# Binding a DinB-like protein: side chains at a minibinder interface

The target was a bacterial DinB-like domain-containing protein, and the sequence used may represent just one domain of it.

Target sequence: MAHVPRPVPGEIPAGYAVYADRVPAGEVDVLLERQGGHLAGLLAAIPEERGGFRYAPGKWSIKDLVGHLADTERIMAYRLLCVAREERTPLPGFEEDDYARAAQADARPLADLAEEFAAVRRSTLALVRGLAPGAWTRRGTVNGKQVSPADLAYVIAGHTIHHLEILQERYLGGGGLS

The binder was a helical minibinder of 78 residues.

Starting binder sequence: SDEKFEKLFEAFMNDKDFLKDMKEEFINGDEEERKKIKKILEKLKEKLKKKMEDGHGFEKEVQKLFQLNDLIEEVAEQ

Modelled complex:
Amino acid sequence: MAHVPRPVPGEIPAGYAVYADRVPAGEVDVLLERQGGHLAGLLAAIPEERGGFRYAPGKWSIKDLVGHLADTERIMAYRLLCVAREERTPLPGFEEDDYARAAQADARPLADLAEEFAAVRRSTLALVRGLAPGAWTRRGTVNGKQVSPADLAYVIAGHTIHHLEILQERYLGGGGLS
Amino acid sequence: SDEKFEKLFEAFMNDKDFLKDMKEEFINGDEEERKKIKKILEKLKEKLKKKMEDGHGFEKEVQKLFQLNDLIEEVAEQ
Repeated sequence: MAHVPRPVPGEIPAGYAVYADRVPAGEVDVLLERQGGHLAGLLAAIPEERGGFRYAPGKWSIKDLVGHLADTERIMAYRLLCVAREERTPLPGFEEDDYARAAQADARPLADLAEEFAAVRRSTLALVRGLAPGAWTRRGTVNGKQVSPADLAYVIAGHTIHHLEILQERYLGGGGLS
Repeated sequence: SDEKFEKLFEAFMNDKDFLKDMKEEFINGDEEERKKIKKILEKLKEKLKKKMEDGHGFEKEVQKLFQLNDLIEEVAEQ
């Protein structure tokens, strides 16, 4: 278990706050671990033939969504690592739709994508749990904004909350919502 | 109208010069135009946040919200 300081309102850039603000009270590394288990359980219950399902034209398949989660977390964890290691070079953005297209996730087994995400999350947890306490408040430049490793850890968790909700509500049958 | 606003939002998301042009209109506008632009920027921010809550997008929407919020802060300073 690692104590990650919660981002202070107004100090985290607005685009990241949208995701970070979704993270409930508690230790974010515990949430990250629980999310990994939760997603693994949801994906294990999805038949392979369902993996290509899209709830509307132009939307990602379940496989695209899982691949996106893995890609985004790798990039966000790389940003987290760099900022924690005092990297002075500004870190670039990425084109997520290009990544999803190039990945061709529909051609892969859903179980394989789930296993990849689990590996990515385990790596993120090791990074988070291994940082020195003083590293959490360091600042680096990502997409032209000053961010801390704590900001990025909370964004990873909040982005995962977002996609878990979409997966459950729109792909797995969210009937009965009020 | 909501039609005009939807076109503004589409331009905001897809035209790289949109915020630059809004800033120039703000700088060159009178008090009434500046007030109108401030309202438009806040409406764009709220719609973008809803889009982020409702969709799969991440990096592009984050980048757009960074840029939009910077302009909102700039125009609030006058």

The site on the target was largely helical. It combined nonpolar and aromatic side chains, including V18, Y19, M76 and V155, with histidines and charged residues such as R79, E96 and R170. Loops contributed W60, F94 and N143, and a strand contributed K145. The binder approached this surface with the end of helix 3, the start of helix 4 and the loop joining them, residues 55 to 58.

All structures and binding outcomes described here were computed, not measured. Each round altered the working design, meaning the best one found up to that point, and was compared with it.

## Round 1: E53L

With E53L present, the binder's hold on the target was predicted to tighten. Near the end of helix 3, the original glutamate had only grazed target H162. Leucine instead lay against target V18 and R22, and the neighboring binder residue D54 gained a salt bridge to target R170.

Valine and the hydrocarbon stem of arginine both offer nonpolar surface, which probably suited leucine better than a carboxylate. E53L entered the working design.

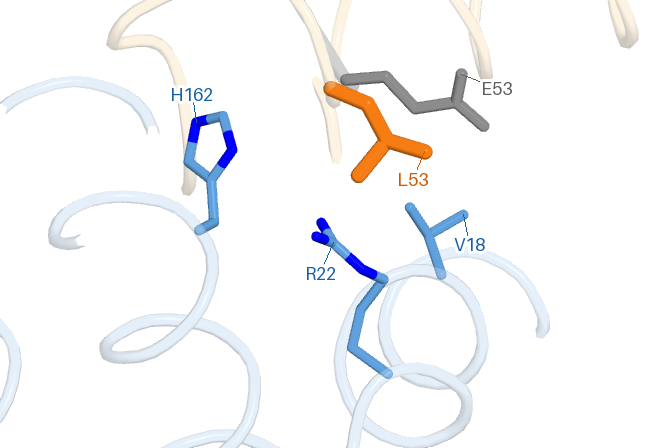
Binder substitution E53L beside target V18, R22 and H162, with the old side chain in gray, the new one in orange and target residues in blue. Dashes in these pictures mark polar contacts in a single prediction; the text follows the consensus of the predictions, so the two can differ.

## Round 2: L53F and D70S

When L53F and D70S were applied together, predicted binding fell sharply. Phenylalanine kept the contact with target R22 but lost that with V18. On helix 4, serine replaced the salt bridge from D70 to target K145 with a hydrogen bond.

A rigid ring may have fitted less well than leucine, and a neutral hydroxyl gave up the attraction between opposite charges. Either change could have been responsible, and both were discarded.

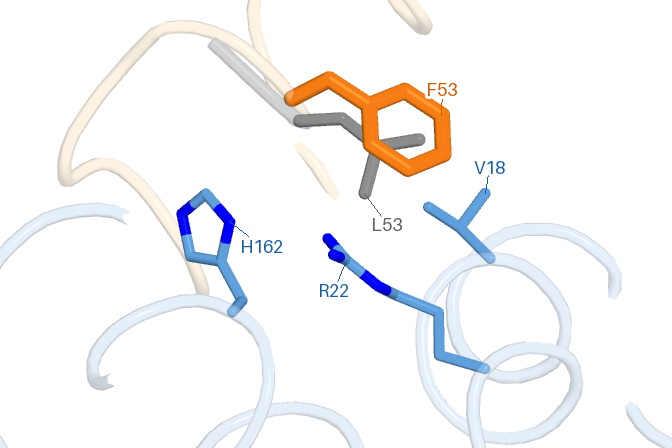
Binder substitution L53F with target V18, R22 and H162.

## Round 3: E59N and L65F

The affinity forecast for E59N with L65F was a steep decline from the working design. E59, at the start of helix 4, had formed a salt bridge with target R79, rested against F94 and hydrogen-bonded to N143 and, through backbone, E96. Binder L65 had covered target A14 and G15.

The variant could not be placed reliably on the target, so its contacts were unknown. Asparagine removed a charge and phenylalanine added bulk, but their effects could not be separated. Neither was kept.

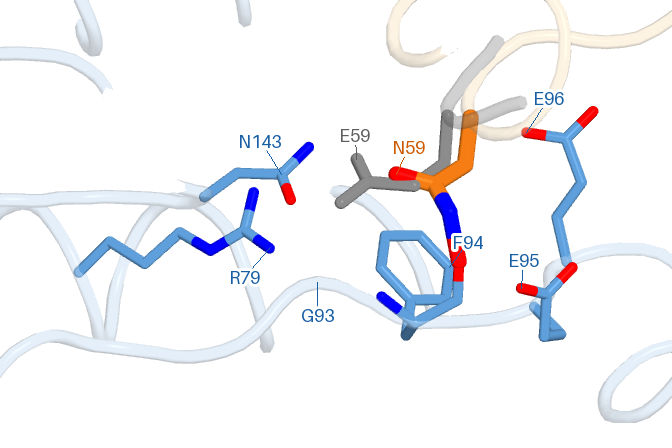
Binder substitution E59N with target R79, F94, E96 and N143.

## Round 4: F58N

With F58N in place, the modelled grip loosened greatly. From the binder's loop, F58 had reached into a pocket lined by target Y19, T72, M76, V155 and H159. Asparagine left that lining and lay against E96.

Nearby contacts shifted too. Binder D54 lost its salt bridge, H56 lost target Y171, and E59 came close to the like-charged E96, although binder K60 gained a salt bridge to target E95. The ring thus appeared both to fill the pocket and to position the loop. F58 was retained.

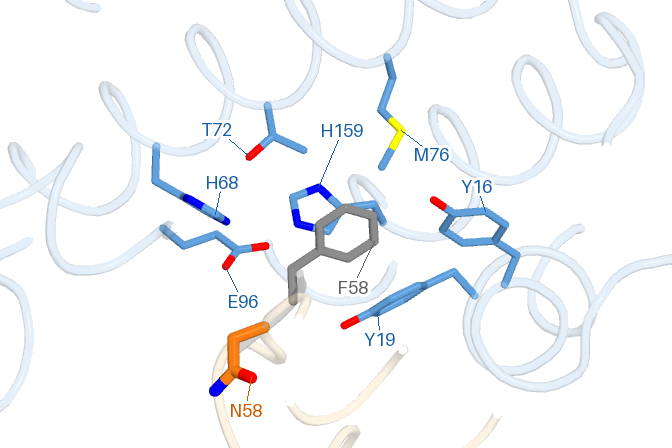
Binder substitution F58N with target Y19, T72, M76, E96 and H159.

## Round 5: Q63M and F66N

When Q63M and F66N were introduced into helix 4, predicted binding rose substantially. Q63 had hydrogen-bonded to target N143, which methionine merely brushed. F66 had spread across target P13, G15, Y16, N143 and K145. Asparagine still touched K145 and formed hydrogen bonds to the backbone of A14 and G15.

Elsewhere, binder M52 gained contact with target G15, and F58 with F94. A small amide can satisfy exposed backbone groups, and removing the ring may have let the binder settle differently. Neither substitution was tested alone, so the credit belonged to the pair, and both were carried forward.

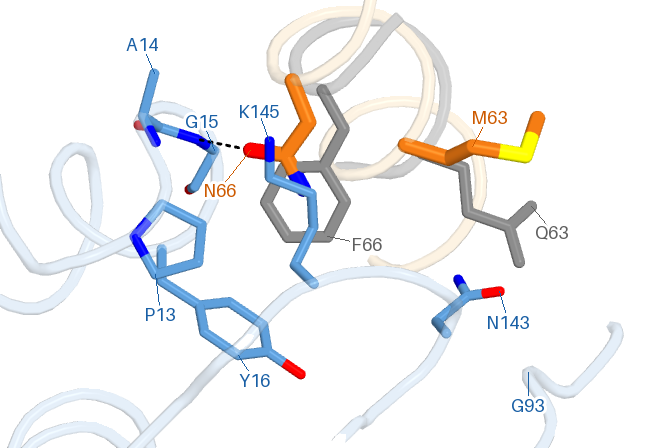
Binder substitutions F66N and Q63M with target P13, A14, G15, Y16, N143 and K145.

## Round 6: H56Q and V62P

The affinity estimate for H56Q with V62P dropped far below that of the working design. In the binder's loop, H56 had nestled among target W60, H163 and Y171, hydrogen-bonding to the tyrosine. Glutamine instead met target K59 and W60 and bonded to the W60 backbone. At position 62, proline kept valine's contact with target G15 but lost Y16.

Leaving the aromatic cluster was one plausible cost. Another was that proline, lacking an amide hydrogen, may have distorted helix 4. The pair was rejected.

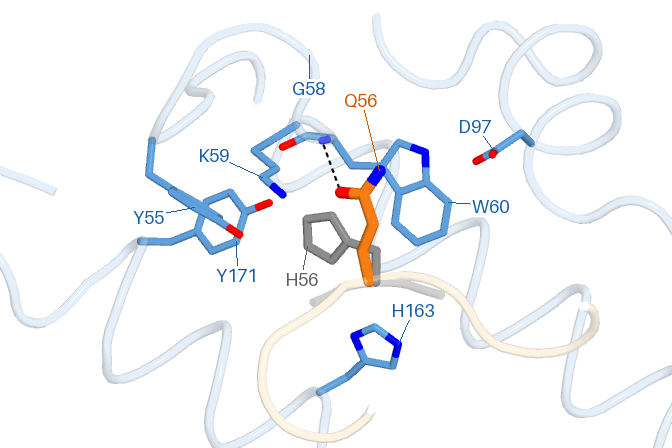
Binder substitution H56Q with target K59, W60, H163 and Y171.

## Round 7: F58L

Given F58L, the binder's hold was expected to weaken. Leucine preserved the contacts with target Y19 and H159 and the backbone hydrogen bond to E96, but no longer reached T72, M76, F94 or V155.

Together with F58N, this suggested that a nonpolar side chain could partly serve the pocket, while filling it took the size of the ring. Phenylalanine stayed.

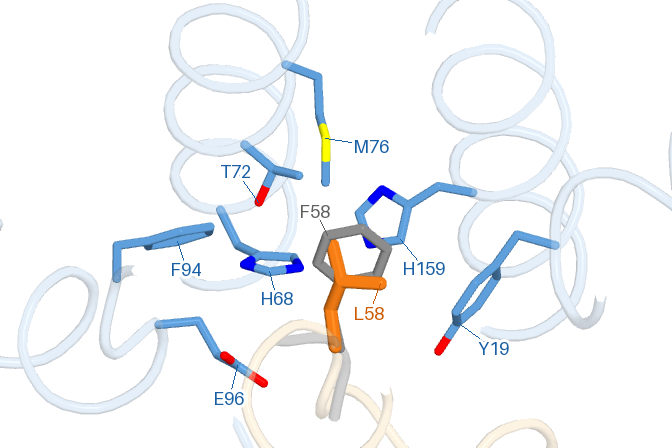
Binder substitution F58L with target Y19, T72, M76, F94 and H159.

## Round 8: L53E and N66H

Applying L53E and N66H lowered computed binding. The restored glutamate gave up target V18 and R22 for a faint contact with H162. Histidine touched target P13, G15, Y16 and K145 and kept the hydrogen bond to the G15 backbone, but lost the one to A14. The contacts that binder M52 and F58 had gained in round 5 also vanished.

Because L53E undid the favorable change of round 1, the decline could not be assigned to histidine. The working design kept L53 and N66.

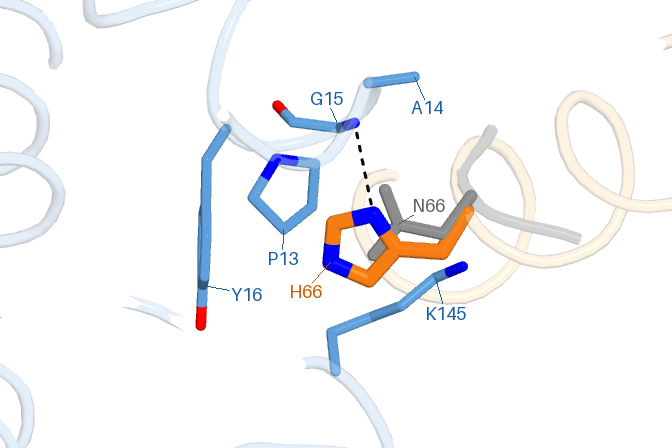
Binder substitution N66H with target P13, A14, G15, Y16 and K145.

## Round 9: K49I

The affinity forecast for K49I was about level with the working design. Lysine, on helix 3, had made only glancing contact with target V18, and isoleucine did the same. Added nonpolar character probably achieved little because the position lay at the rim of the interface. K49 remained.

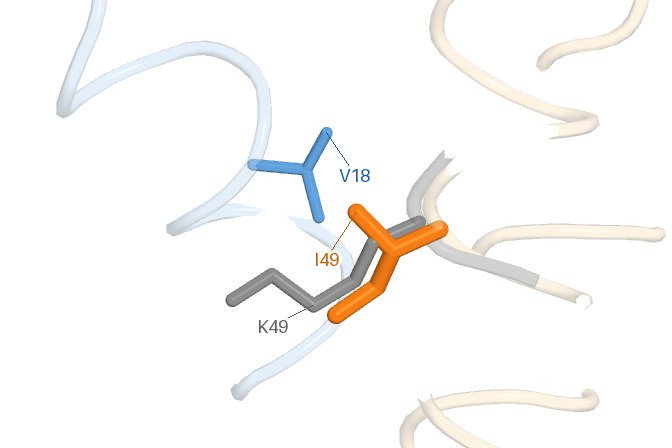
Binder substitution K49I with target V18.

## Round 10: E61D

With E61D present, the predicted hold stayed much the same. E61, on helix 4, had sat near the negatively charged target E96, whereas the shorter aspartate made no persistent contact with the target. Any repulsion relieved was apparently minor, and the substitution was not adopted.

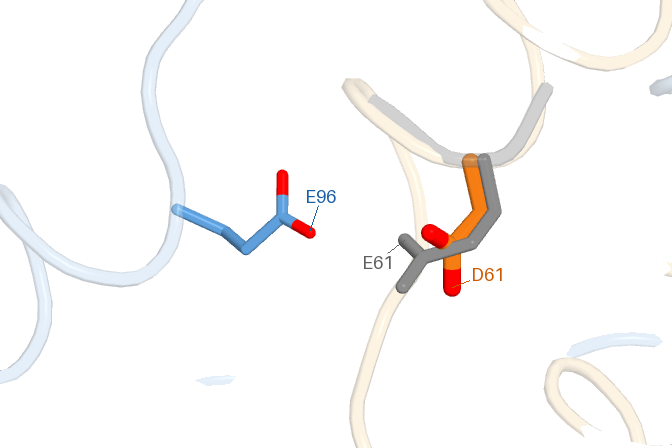
Binder substitution E61D with target E96.

## Round 11: L53F and E59K

When L53F was combined with E59K, modelled binding dropped steeply. No dependable arrangement of the complex emerged, so the fate of the L53 and E59 contacts could not be read.

Lysine put a positive charge where glutamate had paired with target R79, making repulsion a reasonable suspicion. However, L53F had also been part of the poor variant in round 2 and might have contributed. Both were set aside.

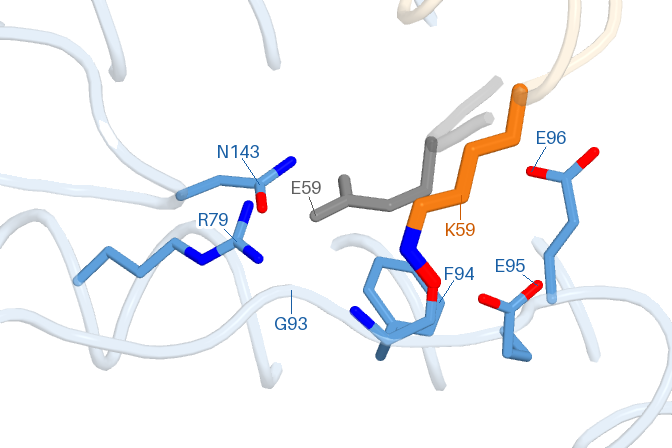
Binder substitution E59K with target R79, F94, E96 and N143.

## Round 12: E61L

Estimated affinity with E61L showed no real departure from the working design. Leucine removed the negative charge near target E96 but found no lasting contact of its own. Since neither shortening nor neutralizing this side chain mattered much, position 61 seemed to contribute little. E61 was left in place.

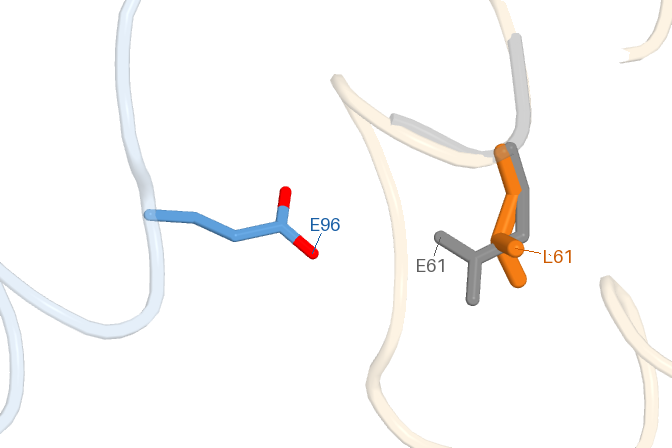
Binder substitution E61L with target E96.

## Round 13: E59V

With E59V alone, the binder's hold was predicted to loosen markedly. Valine touched target F94 and E96 and kept the backbone hydrogen bond to E96. It lost the salt bridge to R79, the hydrogen bond to N143 and the contact with G93, while binder F58 lost F94.

This round isolated position 59. Nonpolar contact apparently could not replace a carboxylate able to engage both R79 and N143, and E59 was retained.

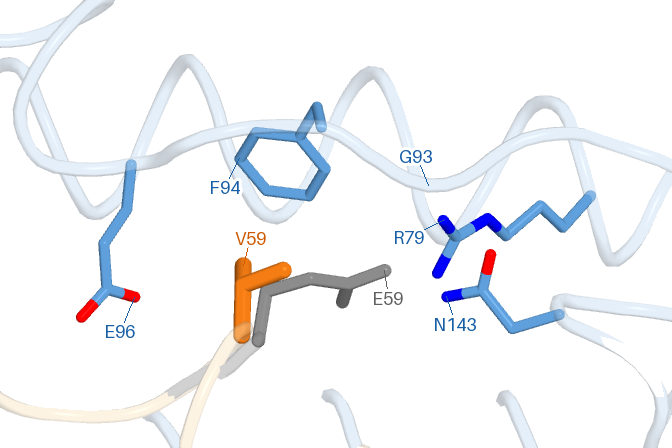
Binder substitution E59V with target R79, G93, F94, E96 and N143.

## Round 14: L53M and F58E

When L53M and F58E were applied, computed binding fell a long way. Methionine reproduced leucine's contacts with target V18 and R22. Glutamate abandoned the pocket that F58 had filled and lay near the like-charged target D97. Binder E59 moved toward target E96, M52 lost G15 and Y19, and D54 lost its salt bridge, though M63 drew against N143.

Burying a charge in a largely nonpolar pocket is costly. The earlier results at position 58 made F58E the likelier cause, although L53M was never tested alone. Neither was kept.

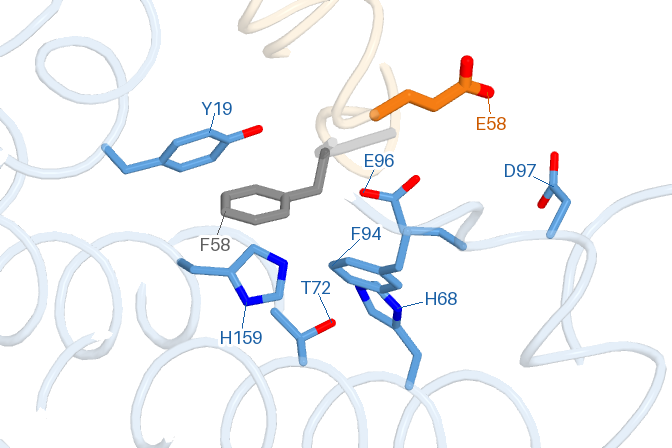
Binder substitution F58E with target Y19, T72, F94, D97 and H159.

## Round 15: L53V and E59D

The affinity forecast for L53V with E59D lay far below the working design. Valine only skimmed target V18, R22, H162 and I166. Aspartate lost contact with target G93, yet preserved the salt bridge to R79 and the hydrogen bonds to E96 and N143, and bonded to the F94 backbone.

Both side chains were shorter than those they replaced, which may have impaired the fit, but the contacts did not fully explain so large a decline. The pair was discarded.

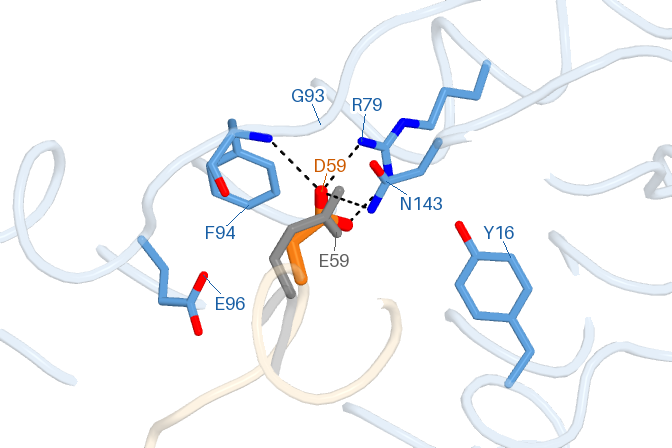
Binder substitution E59D with target Y16, R79, G93, F94, E96 and N143.

## The final design and what the target favors

The best design overall was that of round 5, carrying E53L, Q63M and F66N. Its interface was modelled with confidence, and its predicted binding was far better than that of the starting design.

Final binder sequence: SDEKFEKLFEAFMNDKDFLKDMKEEFINGDEEERKKIKKILEKLKEKLKKKMLDGHGFEKEVMKLNQLNDLIEEVAEQ

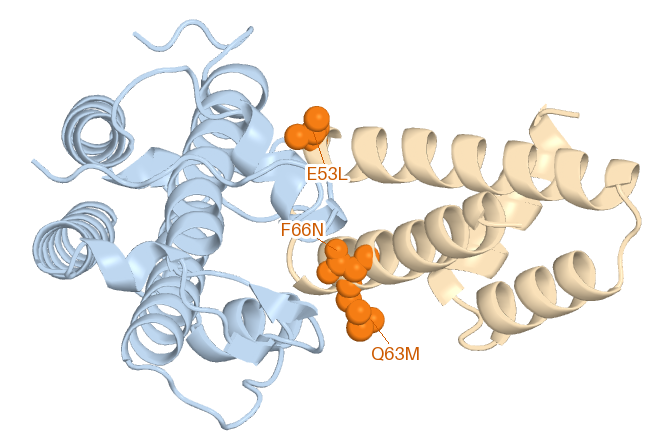
The final complex, with the target in pale blue, the binder in pale orange and side chains that differ from the start as orange spheres.

The predictions favored a binder anchored by two adjacent residues: phenylalanine at 58, filling the pocket around target Y19, M76 and V155, and glutamate at 59, engaging target R79 and N143. On the flanks, they favored leucine at 53 against target V18 and R22, and methionine at 63 together with asparagine at 66, whose amide bonded to the A14 and G15 backbone. Binder H56, V62, L65 and D70 also seemed worth preserving, although each was changed only alongside another residue. Positions 49 and 61 tolerated the replacements tried, without predicted gain.

The predictions argued against a smaller or polar side chain at 58 and against removing the negative charge at 59. Less certainly, since the evidence came from paired substitutions, they disfavored a charge at 58, aspartate at 59, phenylalanine or valine at 53, and proline at 62.